# Mutating an antibody Fv against an Actinomycetes toxin

An aspartate on a loop of the target lies where the antibody's heavy chain (HC) and light chain (LC) can both reach it. The target is the toxin component of an Actinomycetes toxin-antitoxin system, or possibly one domain of it.

Target sequence: MGFLKSAWKHGFTREDIDHALNNPVTVHYFDGYVIVVGPSRSGHLIEVGVNDDDFVFHAMSAREKFLRRN

Starting Fv: VH: QVQLVQSGAEVKKPGASVKVSCKASGYTFTDHIINWVRQAPGQGLEWMGWINPAYGDINYAQKVQGRVTMTADTSTSTAYMDLRSLRSDDTAVYYCARPETEYSTSLMAVWGQGTTVTVSS VL: DIVMTQTPLSLSVTPGQPASISCKSSQSLVTRYGFTVLYWYLQKPGQPPQLLIYKVSNRASGVPDRFSGSGSGTDFTLKISRVEAEDVGIYYCMQYRQLPPTFGQGTKVEIK

Folding the sequences together gives this model.
Amino acid sequence: MGFLKSAWKHGFTREDIDHALNNPVTVHYFDGYVIVVGPSRSGHLIEVGVNDDDFVFHAMSAREKFLRRN
Amino acid sequence: QVQLVQSGAEVKKPGASVKVSCKASGYTFTDHIINWVRQAPGQGLEWMGWINPAYGDINYAQKVQGRVTMTADTSTSTAYMDLRSLRSDDTAVYYCARPETEYSTSLMAVWGQGTTVTVSS
Amino acid sequence: DIVMTQTPLSLSVTPGQPASISCKSSQSLVTRYGFTVLYWYLQKPGQPPQLLIYKVSNRASGVPDRFSGSGSGTDFTLKISRVEAEDVGIYYCMQYRQLPPTFGQGTKVEIK
């Protein structure tokens, strides 16, 4: 799993991102990437963007648009 | 206009080094990685590695590991590929290529014009 | 490394006729999230490679609709419904499912 510069923009740690990716709540598909919603180690829901090369390019507090069921 | 403009052709002897430049314009240099790909005469394409100018992160192909150094100069928006201990089978056209988007590593959509490196004894 | 095998290696086509190029990977190109990381490039004579198809079947900007890609898993096909003179060149498939990214050997397309 690789990380792009943009993954760190909002200050989430590697450990929080890994926890969310290992405990996904929902996965939202886009052209060339996914947004994975899952908990940080403290239980805070974060959204993690993973591109189609398996690089994390985005991580931030989960926005309401990603908290809805498909 | 997004462009990658490479340095001119080089003729080298075996054992020498070559440093190819790739000057970026029309976008924020640190937002995209740069891939390096070469093509021997009459042969296919071979990936050599990539550099992330933002962090200096690097991945080299195993075939050239130990002989290649990729660098980026953010002040001039220029990537460099330095290949050492040249052999005749390093004769190729060397390309730099950038992905389409900031988050892609693989969509090599923008290519430099190529730099011909000839290694002759 | 993932080996990419193209067939045929050379193709001579009468103008206006279809062409078909096969690309097979030694491993699945599907990610854990279901992306298939398979691309097609065209290298016209004297030019750098240009992106033609991304993620199996999506045409890059400006690519005519006579080009189509298909396939899944390990078996992929590029089709040109009516070959034109401007389509001459070498076609490469490429995987970026894992490092190092690897290319097929290339298929040279010529006009008869």
């Amino acid at each position: 799993m690789g990380f792009l510069k943009s993954a760190w923009k909002h200050g989430f740690t590697r450990e929080d991102i890994d926890h969310a990716l290992n405990n996904p709540v929902t996965v939202h598909y886009f052209d060339g990437y996914v947004i994975v919603v899952g908990p940080s180690r403290s239980g805070h829901l974060i959204e993690v963007g993973v591109n189609d090369d398996d690089f994390v390019f985005h991580a931030m507090s989960a926005r309401e648009k990603f908290l809805r069921r498909n | 206009q997004v462009q990658l403009v490479q340095s001119g052709a080089e003729v080298k002897k075996p054992g020498a080094s070559v440093k190819v430049s790739c000057k970026a314009s029309g976008y924020t240099f640190t937002d995209h990685i740069i891939n390096w790909v070469r093509q021997a005469p009459g042969q296919g394409l071979e990936w050599m590695g990539w550099i992330n100018p933002a962090y200096g992160d690097i991945n080299y192909a195993q075939k050239v590991q130990g002989r290649v150094t990729m660098t980026a100069d953010t002040s001039t928006s220029t990537a460099y590929m330095d290949l050492r201990s040249l052999r005749s089978d390093d004769t190729a056209v060397y390309y730099c290529a950038r992905p389409e988007t900031e988050y892609s590593t693989s969509l090599m959509a923008v290519w430099g014009q190529g730099t011909t490196v000839t290694v002759s004894s | 490394d993932i080996v990419m095998t193209q067939t045929p290696l050379s193709l001579s086509v009468t103008p206006g006729q279809p062409a078909s190029i096969s690309c097979k990977s030694s491993q699945s190109l599907v990610t854990r999230y279901g992306f298939t990381v398979l691309y097609w490039y065209l290298q016209k004579p004297g030019q750098p490679p240009q992106l033609l198809i991304y993620k199996v079947s999506n045409r890059a900007s400006g690519v005519p609709d006579r080009f189509s890609g298909s396939g899944s898993g390990t078996d992929f096909t590029l089709k040109i419904s009516r070959v034109e003179a401007e389509d001459v060149g070498i076609y490469y498939c490429m995987q970026y499912r894992q490092l190092p990214p690897t290319f097929g050997q290339g298929t040279k397309v010529e006009i008869k």

Numbering runs sequentially along each chain and follows no antibody scheme. All structures and binding outcomes here are model predictions, so experiments might show something different.

The aspartate is target Asp53, which starts out hydrogen-bonded to HC Thr105 and HC Ser106 and in contact with LC Tyr96. Each trial mutates the incumbent, the best design so far, and is compared with it.

## Trial 1: HC S104Y / LC Y39H

Q: Is binding to the target preserved, improved, or reduced following HC S104Y / LC Y39H?

A: Reduced, by prediction, so the start remains the incumbent. HC Ser104 in CDR-H3 only grazes target Asn51 and Asp53, as LC Tyr39 in CDR-L1 does target Asp52. The variant cannot be placed reliably, so contacts offer no explanation.

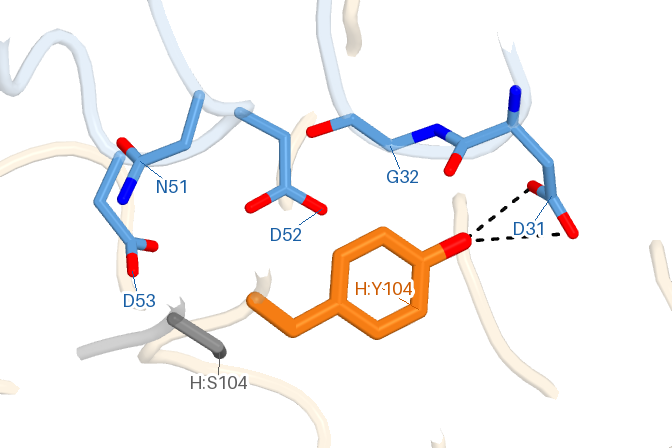
HC S104Y near target Asn51, Asp52 and Asp53, with the old side chain gray, the new one orange and target residues blue. In every panel, a dashed line is a polar contact in that particular model; a bond that most other predictions lack is treated as absent in the text.

## Trial 2: LC Y96S

Q: Should I expect LC Y96S to boost binding?

A: Yes, a large boost is predicted, and the mutation is carried forward. In CDR-L3, a ring pressed against target Asp53 gives way to a serine that hydrogen-bonds to it. HC Asp57 and HC Thr105 now reach target Leu4, and LC Val37 meets target Asp52, although LC Phe35 leaves target Tyr33. Removing bulk may let the surfaces settle closer together.

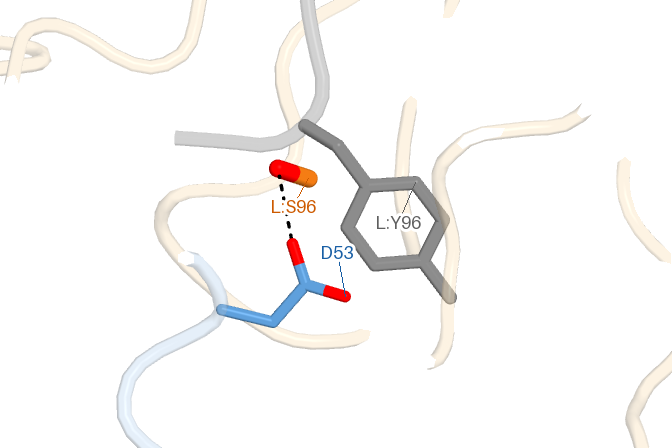
LC Y96S beside target Asp53.

## Trial 3: HC I33F/E102R

Q: Might you tell me whether HC I33F/E102R makes this a weaker binder?

A: Not weaker; it is predicted to be stronger, and becomes the incumbent. In CDR-H1, HC Ile33 hardly reaches target Leu4, whereas the larger phenylalanine packs against it, and HC Trp50 gives up that contact. Neither residue at HC 102 in CDR-H3 touches the target steadily. Better hydrophobic packing is plausible, but neither mutation is tested alone.

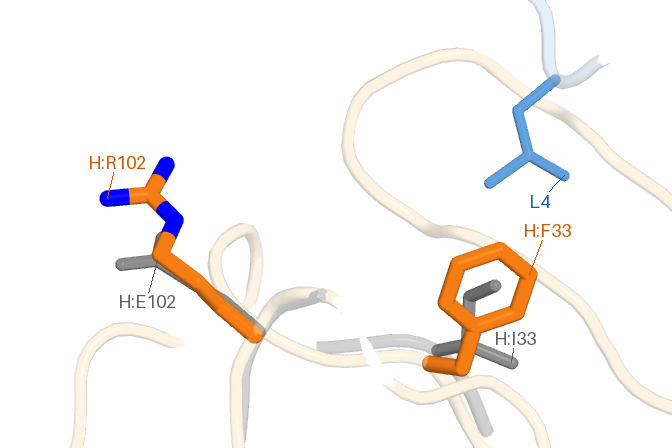
HC I33F/E102R with target Leu4.

## Trial 4: LC S96N

Q: Thinking about LC S96N. Worth it?

A: Probably not; binding is predicted to fall, and serine stays. Asparagine still hydrogen-bonds to target Asp53, but the backbone hydrogen bond from HC Ser106 to that aspartate disappears. Polarity alone seems insufficient, perhaps because the larger amide disturbs its neighbours.

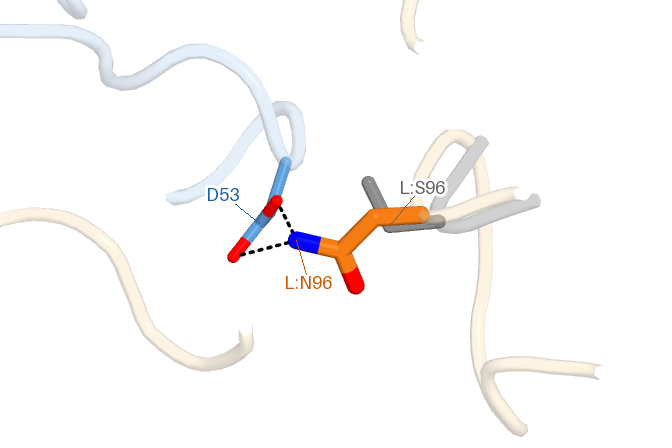
LC S96N beside target Asp53.

## Trial 5: HC E100R/T101G

Q: Does HC E100R/T101G preserve, improve, or reduce binding?

A: It improves predicted binding, and both mutations are kept. Neither original CDR-H3 residue has a lasting target contact. HC Arg100 now forms a salt bridge with target Asp31, while HC Gly101 still has no partner. Reversing a negative charge near an acidic surface plausibly helps, though glycine's flexibility may contribute too.

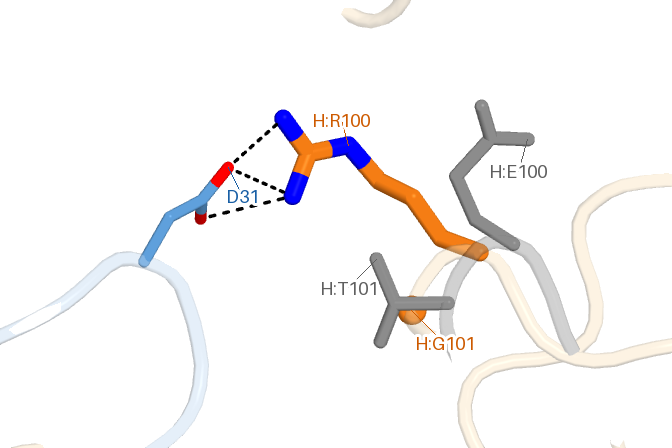
HC E100R/T101G with target Asp31.

## Trial 6: HC T105P

Q: Should I expect a boost in binding from HC T105P?

A: No, expect little change; the incumbent stays. HC Thr105 in CDR-H3 touches target Leu4 and hydrogen-bonds to target Asp53 through backbone and side chain. Proline, which cannot donate a hydrogen bond, simply rests against the aspartate. New hydrogen bonds may compensate: HC Ser104 engages the backbone of target Gly32 and Asp52, and HC Ser106 adds a bond to target Asp53.

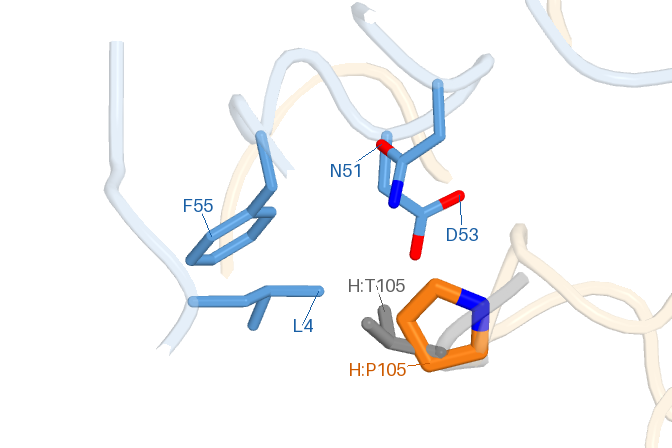
HC T105P among target Leu4, Asn51, Asp53 and Phe55.

## Trial 7: HC D57L / LC F35N

Q: I was wondering whether HC D57L / LC F35N weakens the binder.

A: Yes, it is predicted to be far weaker, and is set aside. HC Asp57 in CDR-H2 lies against target Leu4 and Lys5 and hydrogen-bonds to the lysine's backbone. LC Phe35 in CDR-L1 covers target Tyr29 and Val34. A leucine side chain cannot make that bond, and asparagine offers little hydrophobic surface, but with no dependable pose for the variant, either explanation is tentative.

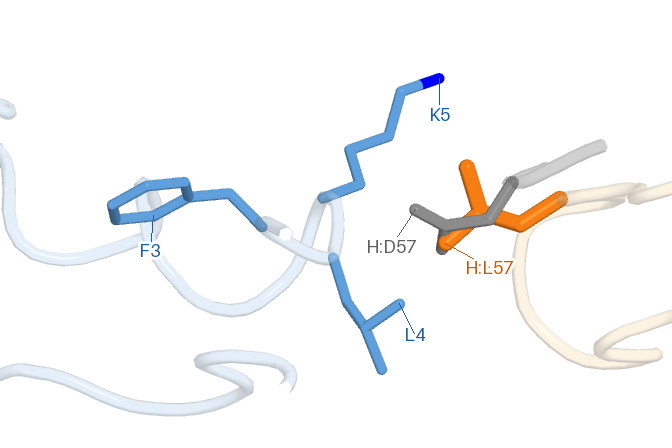
HC D57L near target Phe3, Leu4 and Lys5.

## Trial 8: HC S106M / LC Y39T

Q: Is HC S106M / LC Y39T worth making?

A: Probably not; modelled binding declines, so neither mutation is kept. In CDR-H3, HC Met106 retains the backbone hydrogen bond to target Asp53 and also packs against it. LC Thr39 loses the tyrosine's faint touch on the same residue. A greasy side chain may suit the carboxylate poorly, or the tyrosine may support nearby loops.

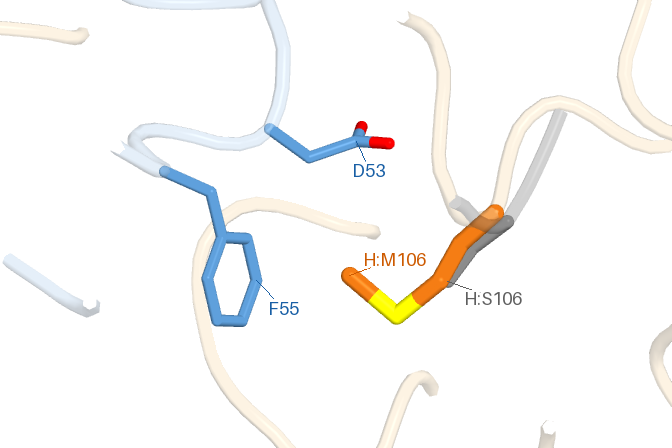
HC S106M with target Asp53 and Phe55.

## Trial 9: LC T31N/S96Y

Q: Following LC T31N/S96Y, is binding preserved, improved, or reduced?

A: Reduced, in the model, and the incumbent holds. In CDR-L1, LC Asn31 hydrogen-bonds to the backbone of target Asp52, which threonine only brushes. LC Tyr96 trades serine's hydrogen bond to target Asp53 for packing, while LC Phe35 loses target Val34 and LC Val37 loses target Asp52. Given trial 2, the returning tyrosine is the likelier cause.

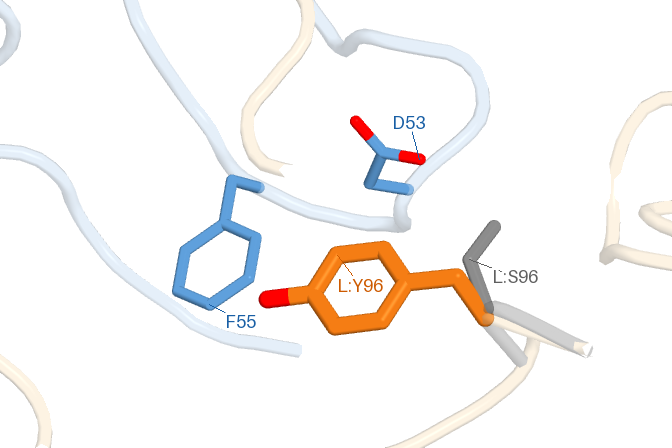
LC S96Y with target Asp53 and Phe55.

## Trial 10: HC F33V/R100Y

Q: Is HC F33V/R100Y likely to boost binding?

A: No, expect a steep decline; the pair is dropped. The short HC Val33 loses target Leu4, and the uncharged HC Tyr100 loses the salt bridge to target Asp31. HC Trp50 returns to the leucine, apparently without making up the difference. The cost cannot be divided between the mutations.

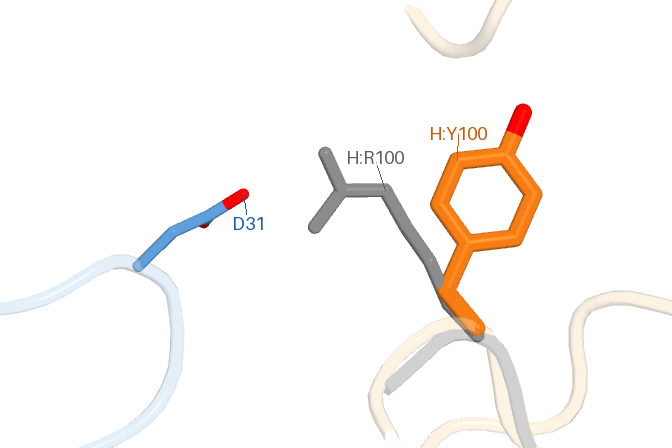
HC R100Y with target Asp31.

## Trial 11: HC D57Y/Y103I

Q: Could you tell me if HC D57Y/Y103I makes a weaker binder?

A: Yes, much weaker by prediction, so the incumbent stands. HC Tyr103 in CDR-H3 nestles against target Tyr33 and Phe57 and makes a backbone hydrogen bond to target Asn51. The mutations remove both its ring and the HC Asp57 carboxylate that suits the backbone of target Lys5. Either could matter, but the variant's placement is too uncertain to tell.

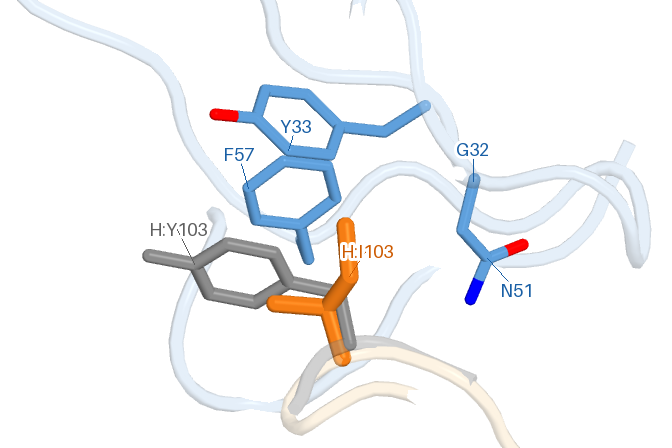
HC Y103I, laid onto the incumbent's pose, near target Tyr33, Asn51 and Phe57.

## Trial 12: HC Y55W

Q: How about HC Y55W? Worth it?

A: Not for binding; no real change is expected, and tyrosine stays. This CDR-H2 ring lies against Lys5 and Ser6 on a target helix. Tryptophan keeps those contacts and extends to target Lys9, so covering more surface does not necessarily bring a benefit.

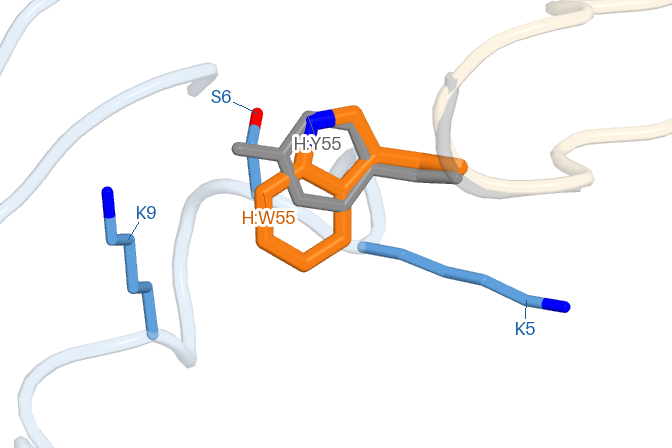
HC Y55W beside target Lys5, Ser6 and Lys9.

## Trial 13: LC F35R/S96G

Q: Is binding preserved, improved, or reduced with LC F35R/S96G?

A: Roughly preserved, as computed, which leaves the incumbent in place. LC Arg35 exchanges packing against target Tyr29 and Val34 for a salt bridge with target Asp52 and a hydrogen bond to the backbone of target Phe30. LC Gly96 scarcely meets target Asp53, and HC Ser106 switches from a backbone to a side-chain bond with that aspartate. LC Arg32 and LC Val37 lose packing contacts. The new polar interactions may offset these losses.

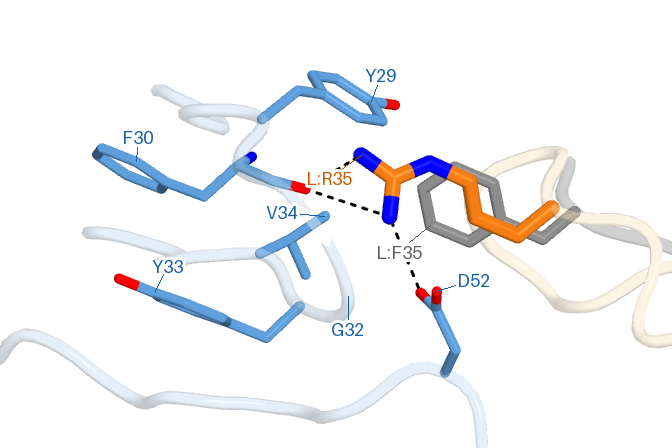
LC F35R among target Tyr29, Phe30, Val34 and Asp52.

## Trial 14: HC Y103G / LC Y33M

Q: Should HC Y103G / LC Y33M boost binding?

A: No, expect a decline; both tyrosines stay. HC Gly103 keeps the backbone bond to target Asn51 but has no side chain for target Tyr33 and Phe57. In CDR-L1, LC Met33 retains target Val34 and Val50 but loses target Tyr29 and Val36. HC Tyr55 also leaves target Lys5. Lost packing probably outweighs the new contacts that LC Thr31 and LC Arg32 make with target Asp54.

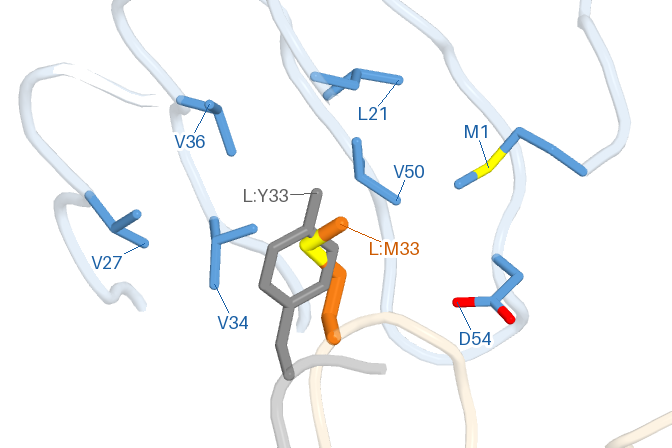
LC Y33M near target Val34, Val36 and Val50.

## Trial 15: HC Y55D/D57I

Q: I wonder whether HC Y55D/D57I leaves a weaker binder.

A: Yes, a far weaker one is predicted, and it is not kept. HC Asp55 merely skims target Lys5, where tyrosine covers both that lysine and target Ser6. HC Ile57 still touches the lysine but loses the hydrogen bond to its backbone and the contact with target Leu4. LC Lys55 also loses its salt bridge to target Asp52, suggesting that the disturbance spreads beyond CDR-H2.

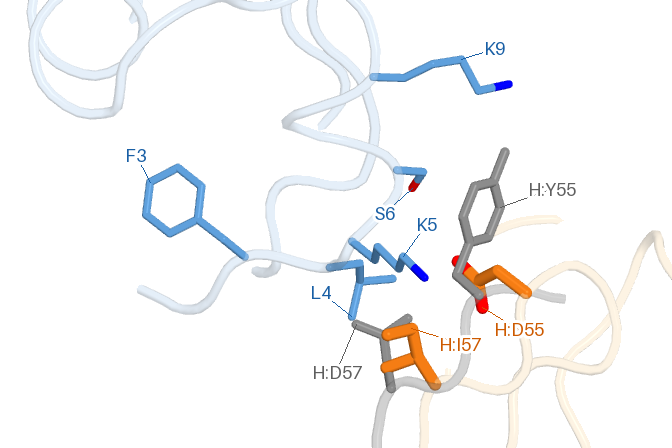
HC Y55D/D57I near target Leu4, Lys5 and Ser6.

## The design with HC I33F/E100R/T101G/E102R and LC Y96S

The best design overall comes from trial 5 and is predicted to bind far better than the start.

Final Fv: VH: QVQLVQSGAEVKKPGASVKVSCKASGYTFTDHFINWVRQAPGQGLEWMGWINPAYGDINYAQKVQGRVTMTADTSTSTAYMDLRSLRSDDTAVYYCARPRGRYSTSLMAVWGQGTTVTVSS VL: DIVMTQTPLSLSVTPGQPASISCKSSQSLVTRYGFTVLYWYLQKPGQPPQLLIYKVSNRASGVPDRFSGSGSGTDFTLKISRVEAEDVGIYYCMQSRQLPPTFGQGTKVEIK

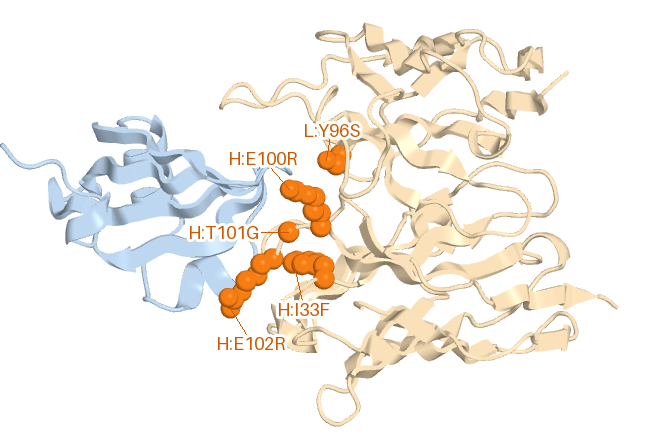
The whole final complex, with the target pale blue, the binder pale orange and side chains that differ from the start as orange spheres.

## What this target wants

At target Asp53, the predictions favor a small residue at LC 96, with serine best supported, alongside hydrogen bonds from CDR-H3. The surrounding acids suit positive partners: HC Arg100 for target Asp31, LC Lys55 for target Asp52, and LC Arg32 and LC Arg97 for target Asp54.

On the hydrophobic patches they favor aromatic rings: HC Phe33 at target Leu4, HC Tyr103 at target Tyr33 and Phe57, and LC Tyr33 across the target's strand valines. Near target Lys5, they favor tyrosine or tryptophan at HC 55 and a short hydrogen-bond acceptor, aspartate, at HC 57. LC 35 takes phenylalanine, or arginine when paired with LC Gly96.

The predictions argue most directly against tyrosine or asparagine at LC 96. With less certainty, because the evidence comes from paired mutations, they also discourage removing the rings at HC 33, HC 55, HC 103 or LC 33, losing the charge at HC 100, and placing bulky hydrophobic residues at HC 57 or HC 106.